Client: The target is an antibiotic biosynthesis monooxygenase from Hyphomonadaceae, possibly a single domain of it: MSPFYLFAEISPKPEHFEEARDAVMSIVQQTRDEPGCERFDLFENEAEHRLYLFEEWRDQADLDAHYEKPYTAEVFSKYENWLLRAPAVSKMQKRA

The starting binder is a nanobody: EVQLVESGGGLVQAGGSLRLSCVASGIKLRFSETAWYRQPPGNERDWVATIQLSITEYADSVKGRFTVSRDNAKNTLYLQMNSLEPEDTATYYCWDQLREIWGQGTLVTVSS

Predicted structure:
Amino acid sequence: MSPFYLFAEISPKPEHFEEARDAVMSIVQQTRDEPGCERFDLFENEAEHRLYLFEEWRDQADLDAHYEKPYTAEVFSKYENWLLRAPAVSKMQKRA
Amino acid sequence: EVQLVESGGGLVQAGGSLRLSCVASGIKLRFSETAWYRQPPGNERDWVATIQLSITEYADSVKGRFTVSRDNAKNTLYLQMNSLEPEDTATYYCWDQLREIWGQGTLVTVSS
């Protein structure tokens, strides 16, 4: 069974960029340790105030469980006031 | 099992208002990107409005008249429709983007 992939573009308000980055940084290791998390990579373009996540999950149930983790919920709660626009999330399958 | 169930549709006069509900089970809407779409008779589904976190977006044709919102305690998505026009007649569907699931739809008919 092929895992599925997520690409997320996160656009923090410039005045909250470092806070938004630090919030997701604080959960990277915990997320990588979750069952079914095969990849959780954070990227930044500081000049554009943009953050990106490239994720690989075994199945939807494991991703759903991730969203229920207290540390994940805390990041989303902070993001409600820190973003210029909603995160752009693409669900992808690997072709090559 | 993940399920979305819409309600609140009906017949309403032009200029009137309706409030649609979409109750979710098997998922929590609190952090989901969720949306309303509508399908006019004989046409394709058109995007209406999206909510994720506290951020909302609207199709140009409904801006200022429709409001999307979410009640986390009831796990319910709402669409408040004001100043309804006959062109708003459609079956309205809620949609969860990540899980790619639709509700069954609720019919809204706006008479002139």

Where do they meet?

Consultant: The site spans the target's helical residues Q60, L63, D64, Y67, E68, F76, Y79 and E80, strand residues L6, V89 and K91, and the loop from L83 to P87. The binder's CDR1 lies near E68, CDR2 near F76 and the loop, and CDR3 near L63 and K91. Numbering is sequential along each chain, without an antibody scheme. Every structure and outcome here is a computed prediction, not a measurement.

Client: With the starting design as the reference, how does S54K+I55R+Q97F fare?

Consultant: It ranks far lower. The binder's S54 originally grazes target E80, I55 rests against R85 and A86, and Q97 hydrogen-bonds to the V89 backbone. The variant has no reliable pose. Arginine may be repelled by R85, and phenylalanine lacks glutamine's bonding group, but these effects cannot be separated.

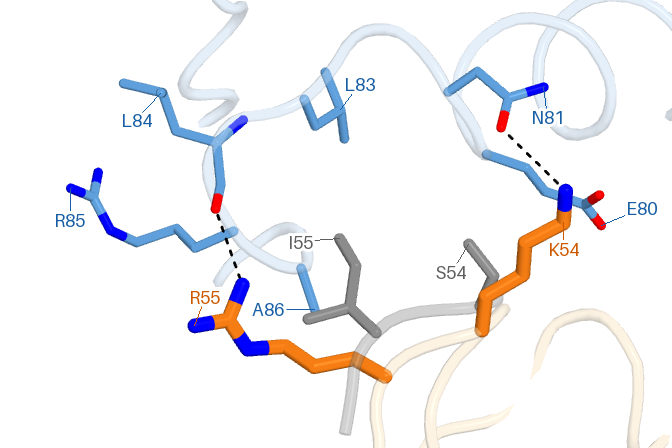
I55R and S54K near target E80, R85 and A86, with old side chains gray, new ones orange and target residues blue. In every panel, a dashed line is a polar contact in that particular model; some don't hold up in repeat predictions, and the text doesn't count them.

Client: And E33G+I55H+L98A?

Consultant: This is predicted to be very damaging, and the binder's placement becomes uncertain. Its E33 has no lasting target contact, but I55 covers part of the target's loop and L98 meets L63 and Y67. Alanine probably leaves that hydrophobic patch underfilled, though any of the changes could contribute.

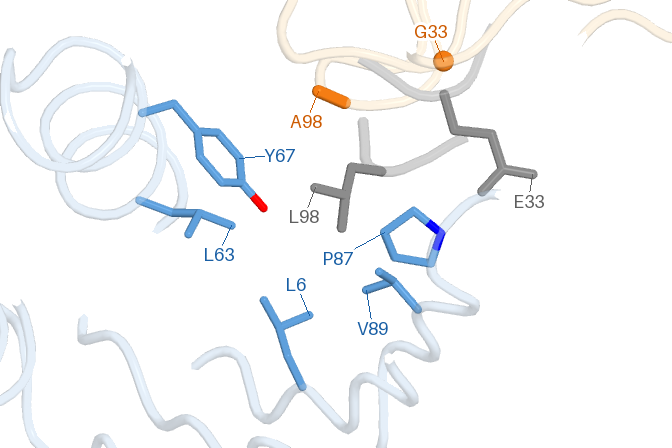
L98A and E33G with target L63, Y67 and V89.

Client: What about F31N+L98I+R99H?

Consultant: It ranks higher and becomes the reference. In CDR1, N31 trades phenylalanine's contacts with target A73 and F76 for contact with Y67 and a hydrogen bond to E68. In CDR3, I98 keeps L63 and the backbone hydrogen bond to K91, but leans on K91 instead of Y67. H99 stays against Q60 and hydrogen-bonds to D64, replacing arginine's salt bridge.

New salt bridges also join binder R30 to target E68 and binder E100 to target K91. The gain belongs to the set as a whole.

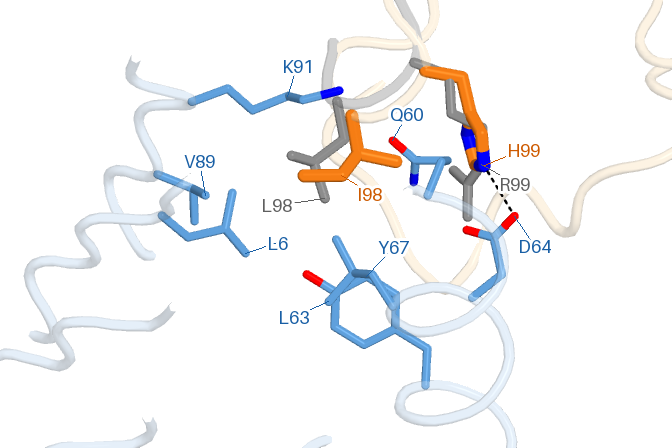
L98I and R99H among target Q60, L63, D64, Y67 and K91.

Client: How does Q52S+S54G+I98L compare?

Consultant: By the model, it is less likely to bind. Shortening the CDR2 side chains leaves S52 only brushing target A86 and P87, and G54 hardly reaching E80. L98 turns from the target's K91 toward Y67, keeping its backbone bond. Thinner contact in either loop could be responsible.

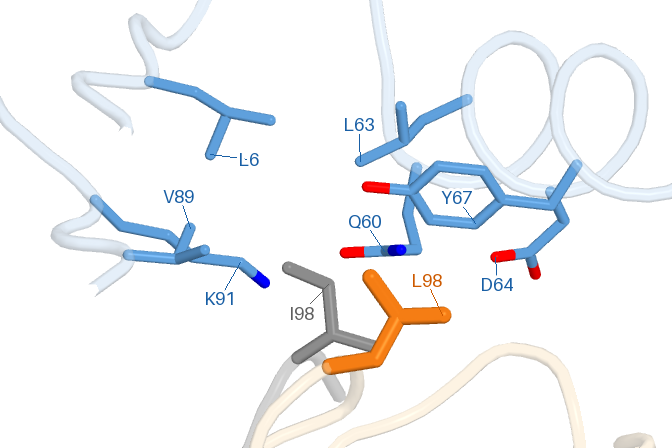
I98L beside target L63, Y67 and K91.

Client: What does R30K do alone?

Consultant: It is computed to be favorable, so K30 joins the reference. Both arginine and lysine at this CDR1 position form a salt bridge with target E68. The contacts don't explain the preference.

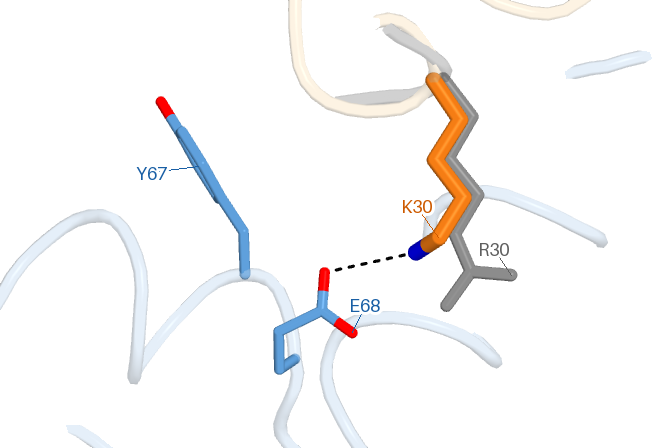
R30K next to target Y67 and E68.

Client: And S54N, in CDR2?

Consultant: It is predicted to be tolerated, ranking about the same, and the reference stays. Asparagine keeps serine's hydrogen bond to target E80 and lies more closely against it, while binder L53 loses touch with E80. The gain and loss may cancel.

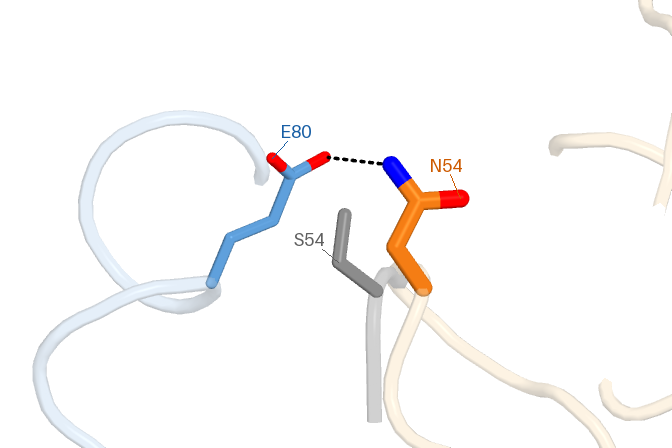
S54N facing target E80.

Client: What happens with L53S next door?

Consultant: The design ranks far lower. The binder's L53 nestles among target F76, Y79, E80 and P87, and with serine no dependable pose emerges. This isolated change suggests that leucine is a hydrophobic anchor that a small polar side chain cannot replace.

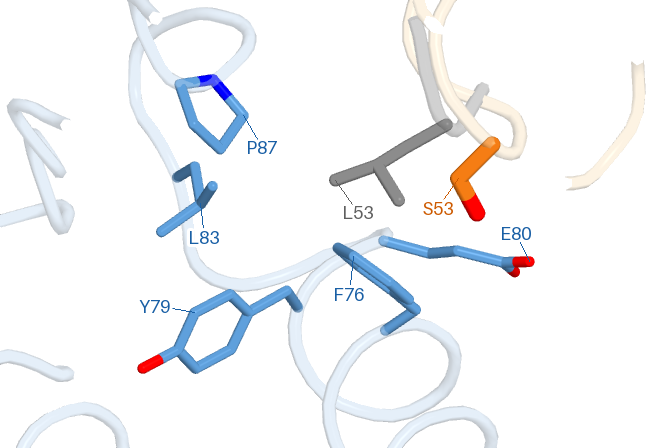
L53S amid target F76, Y79, E80 and P87.

Client: What about I98L by itself?

Consultant: It is predicted to bind more weakly. The backbone hydrogen bond to target K91 survives, but the side chain leaves L63 and K91 for Y67. The two residues are isomers, so shape probably matters: isoleucine branches closer to the backbone and seems to fit this spot more snugly.

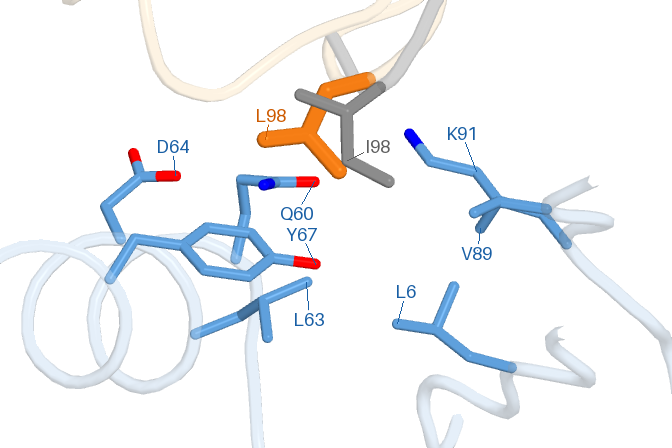
I98L with target L63, Y67 and K91.

Client: And L53F+I98L?

Consultant: The pair is computed to be unfavorable. F53 retains leucine's partners and also reaches target L83, and binder S54 gains a backbone hydrogen bond with E80. L98 again shifts to target Y67. Since I98L is costly alone, phenylalanine is not necessarily harmful, but it does not rescue the pair.

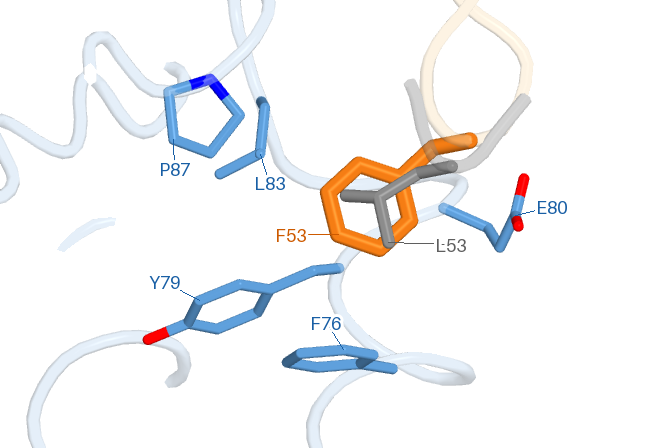
L53F among target F76, Y79, E80, L83 and P87.

Client: Back in CDR1, how does N31Y do?

Consultant: It ranks lower. Tyrosine keeps target Y67 and adds A73 and F76, but gives up asparagine's hydrogen bond to E68. Binder K28 also loses close contact with E68, and L53 with Y79. A compact polar link apparently serves better here than a broad ring.

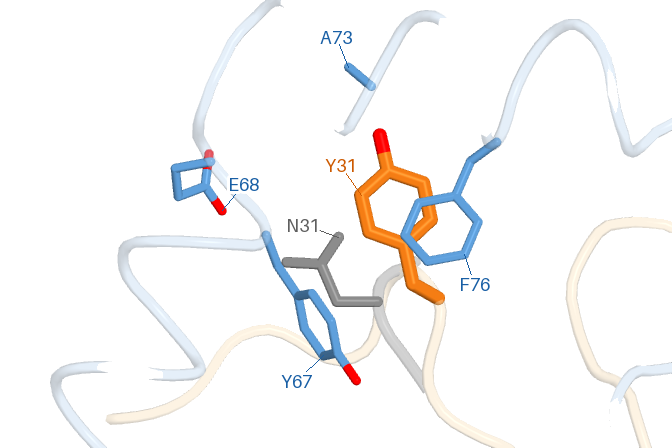
N31Y near target Y67, E68, A73 and F76.

Client: What comes of S54N+I55F?

Consultant: This is predicted to bind more tightly, and both changes enter the reference. F55 extends isoleucine's contact with target R85 and A86 to L83 and L84, while N54 rests against E80 without serine's hydrogen bond. Binder Q52 swaps its packing against target P87 for a hydrogen bond to that residue's backbone, and L53 loses Y79 and E80. Because S54N alone is neutral, the ring's wider coverage of the loop is the likelier cause.

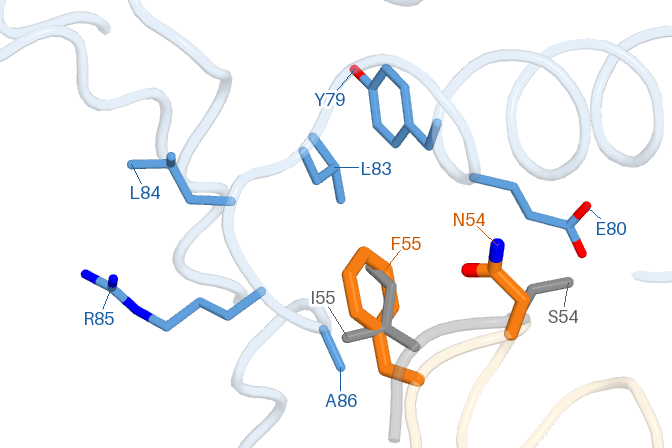
I55F and S54N along target E80 and L83 to A86.

Client: How about K28L+F55H+I98L?

Consultant: It is far less likely to bind, by the model. L28 cannot form lysine's salt bridge with target E68, and binder K30 loses its bridge too. The smaller, more polar H55 misses target L83 and L84, and L98 moves to Y67 again. All three loops give something up, so the cost may be shared.

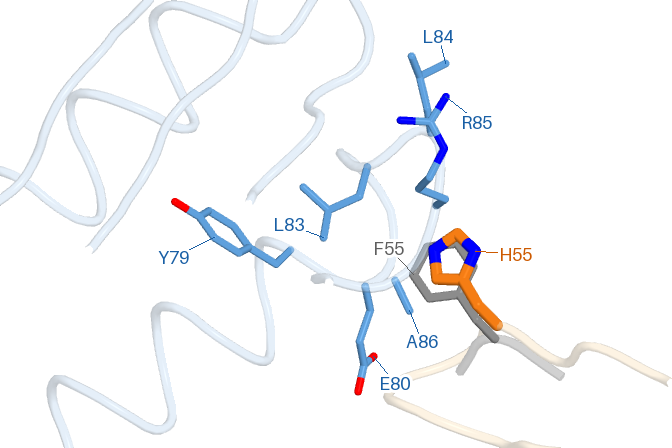
F55H beside target L83, L84, R85 and A86.

Client: And N31F+T34L+H99R?

Consultant: That step is predicted to be damaging. F31 reaches target A73 and F76 but cannot hydrogen-bond to E68, and binder K28 and K30 both lose their bridges to it. Binder Q52 loses its bond to P87. R99 regains a salt bridge with target D64 and I98 picks up V89, while position 34 has no persistent contact either way. The retreat from E68 echoes N31Y and is a plausible cause.

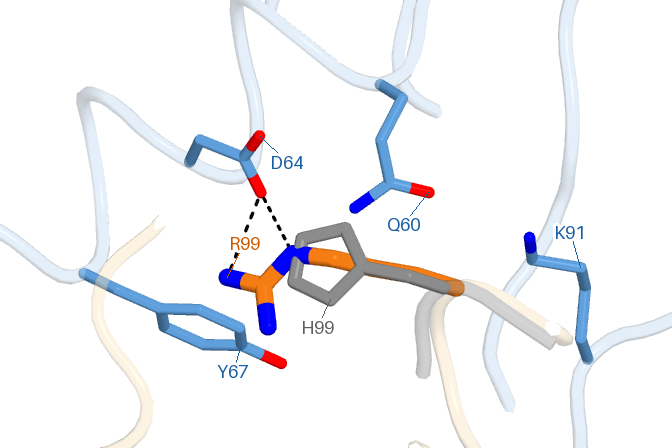
H99R near target Q60 and D64.

Client: What does N54F+I98Y give?

Consultant: It ranks far lower. F54 sits against target E80, as asparagine does. Y98 keeps the backbone bond but exchanges L63 and K91 for Y67 and V89. Although binder Q52 regains packing with P87, Q97 loses its bond to V89 and E100 its bridge to K91. The bulky tyrosine may push CDR3 out of position, though it is not isolated here.

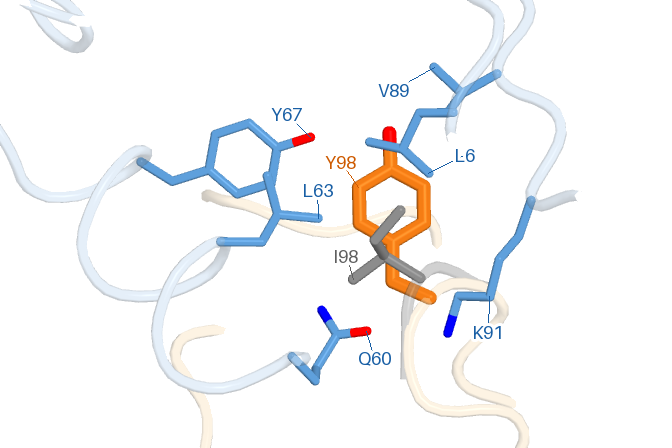
I98Y among target L63, Y67, V89 and K91.

Client: And N31V+Q97Y?

Consultant: This is computed to be strongly unfavorable. V31 touches target Y67, A73 and F76 without bonding to E68, and Y97 loses glutamine's link to the V89 backbone. Binder K30 switches from E68 to target S77, and I98 leaves L63. At target E80, binder L53 and a salt bridge from binder R70 replace N54. The nanobody seems to shift once both polar links are gone.

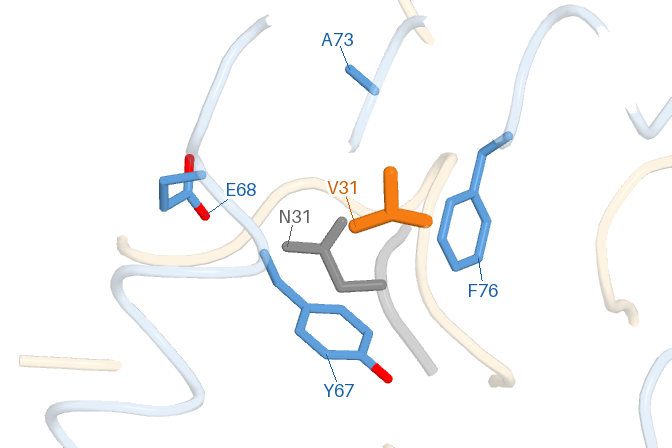
N31V with target Y67, E68, A73 and F76.

Client: How does N31W+L53D+E100L fare?

Consultant: It ranks far below the reference, with no trustworthy pose. Tryptophan replaces the asparagine bonded to target E68, aspartate puts a charge where leucine meets F76 and P87, and L100 cannot form a salt bridge with K91. Each is a plausible liability.

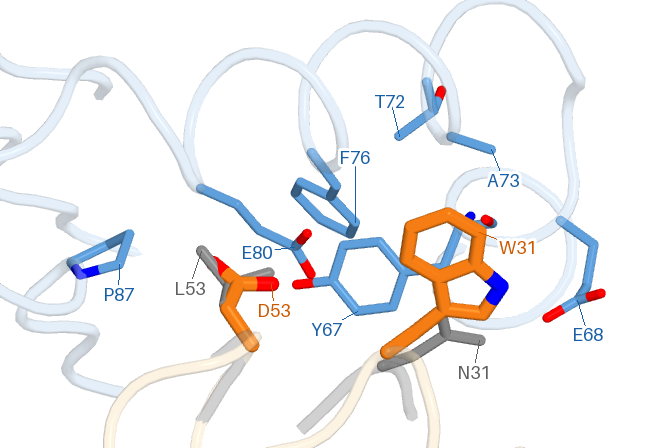
N31W and L53D, laid onto the earlier design's pose, near target Y67, E68, F76 and P87.

Client: What about K28N+F55L?

Consultant: It is predicted to bind much more weakly. N28 reaches target E68 with a hydrogen bond instead of a salt bridge. L55 keeps R85 and A86 but misses L83 and L84, and binder Q52 loses its bond to the P87 backbone. Lost charge, reduced loop coverage or both could explain it.

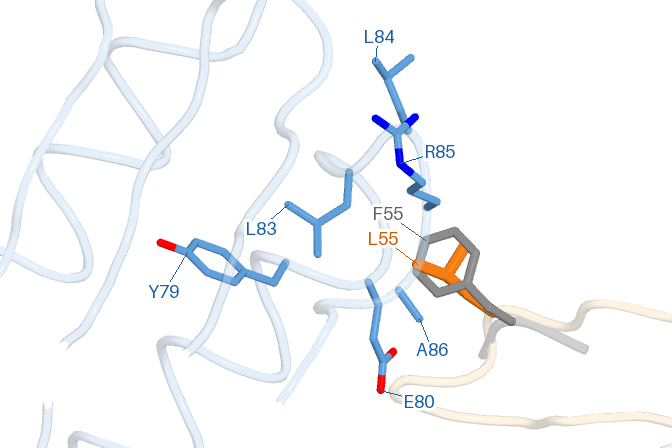
F55L against target L83 to A86.

Client: And K30V+L53V+I98V?

Consultant: By the model, this is much less likely to bind, and its placement is unresolved. V30 cannot pair with target E68. The other valines shorten the side chains that meet F76 and P87, and L63 and K91. Hydrophobic character without enough reach may be insufficient, but no change is isolated.

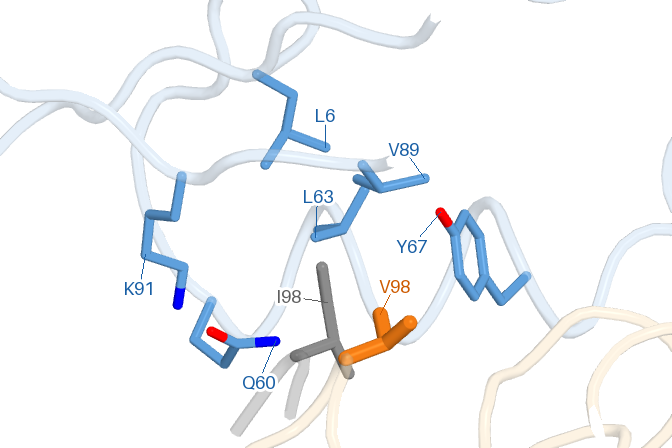
I98V beside target L63 and K91.

Client: Which design comes out best overall?

Consultant: The one carrying R30K+F31N+S54N+I55F+L98I+R99H, which ranks far higher than the start and has a confidently predicted interface: EVQLVESGGGLVQAGGSLRLSCVASGIKLKNSETAWYRQPPGNERDWVATIQLNFTEYADSVKGRFTVSRDNAKNTLYLQMNSLEPEDTATYYCWDQIHEIWGQGTLVTVSS

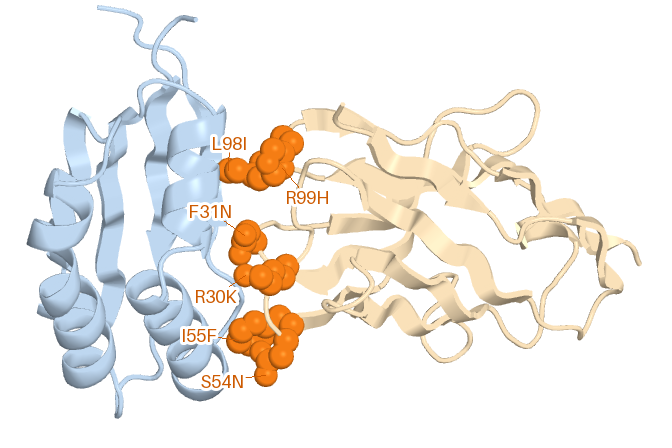
The final complex, with the target pale blue, the binder pale orange and side chains that differ from the start as orange spheres.

Client: So what does this target want from a binder?

Consultant: In CDR1, the predictions favor lysines at 28 and 30 and asparagine at 31, all engaging target E68. In CDR2, they favor hydrophobic L53 against target F76 and P87, aromatic F55 across L83 to A86, and Q52 bonded to the P87 backbone. Position 54 accepts serine or asparagine beside target E80.

In CDR3, they favor I98 against target L63 and K91, with polar neighbors: Q97 for the V89 backbone, H99 for Q60 and D64, and E100 for K91.

They argue against serine at binder position 53, leucine at 98 and tyrosine at 31, each seen alone. Combined changes also caution against other hydrophobic residues at 31, removing charge at 28, 30 or 100, shrinking F55, and placing aromatic rings at 97 or 98.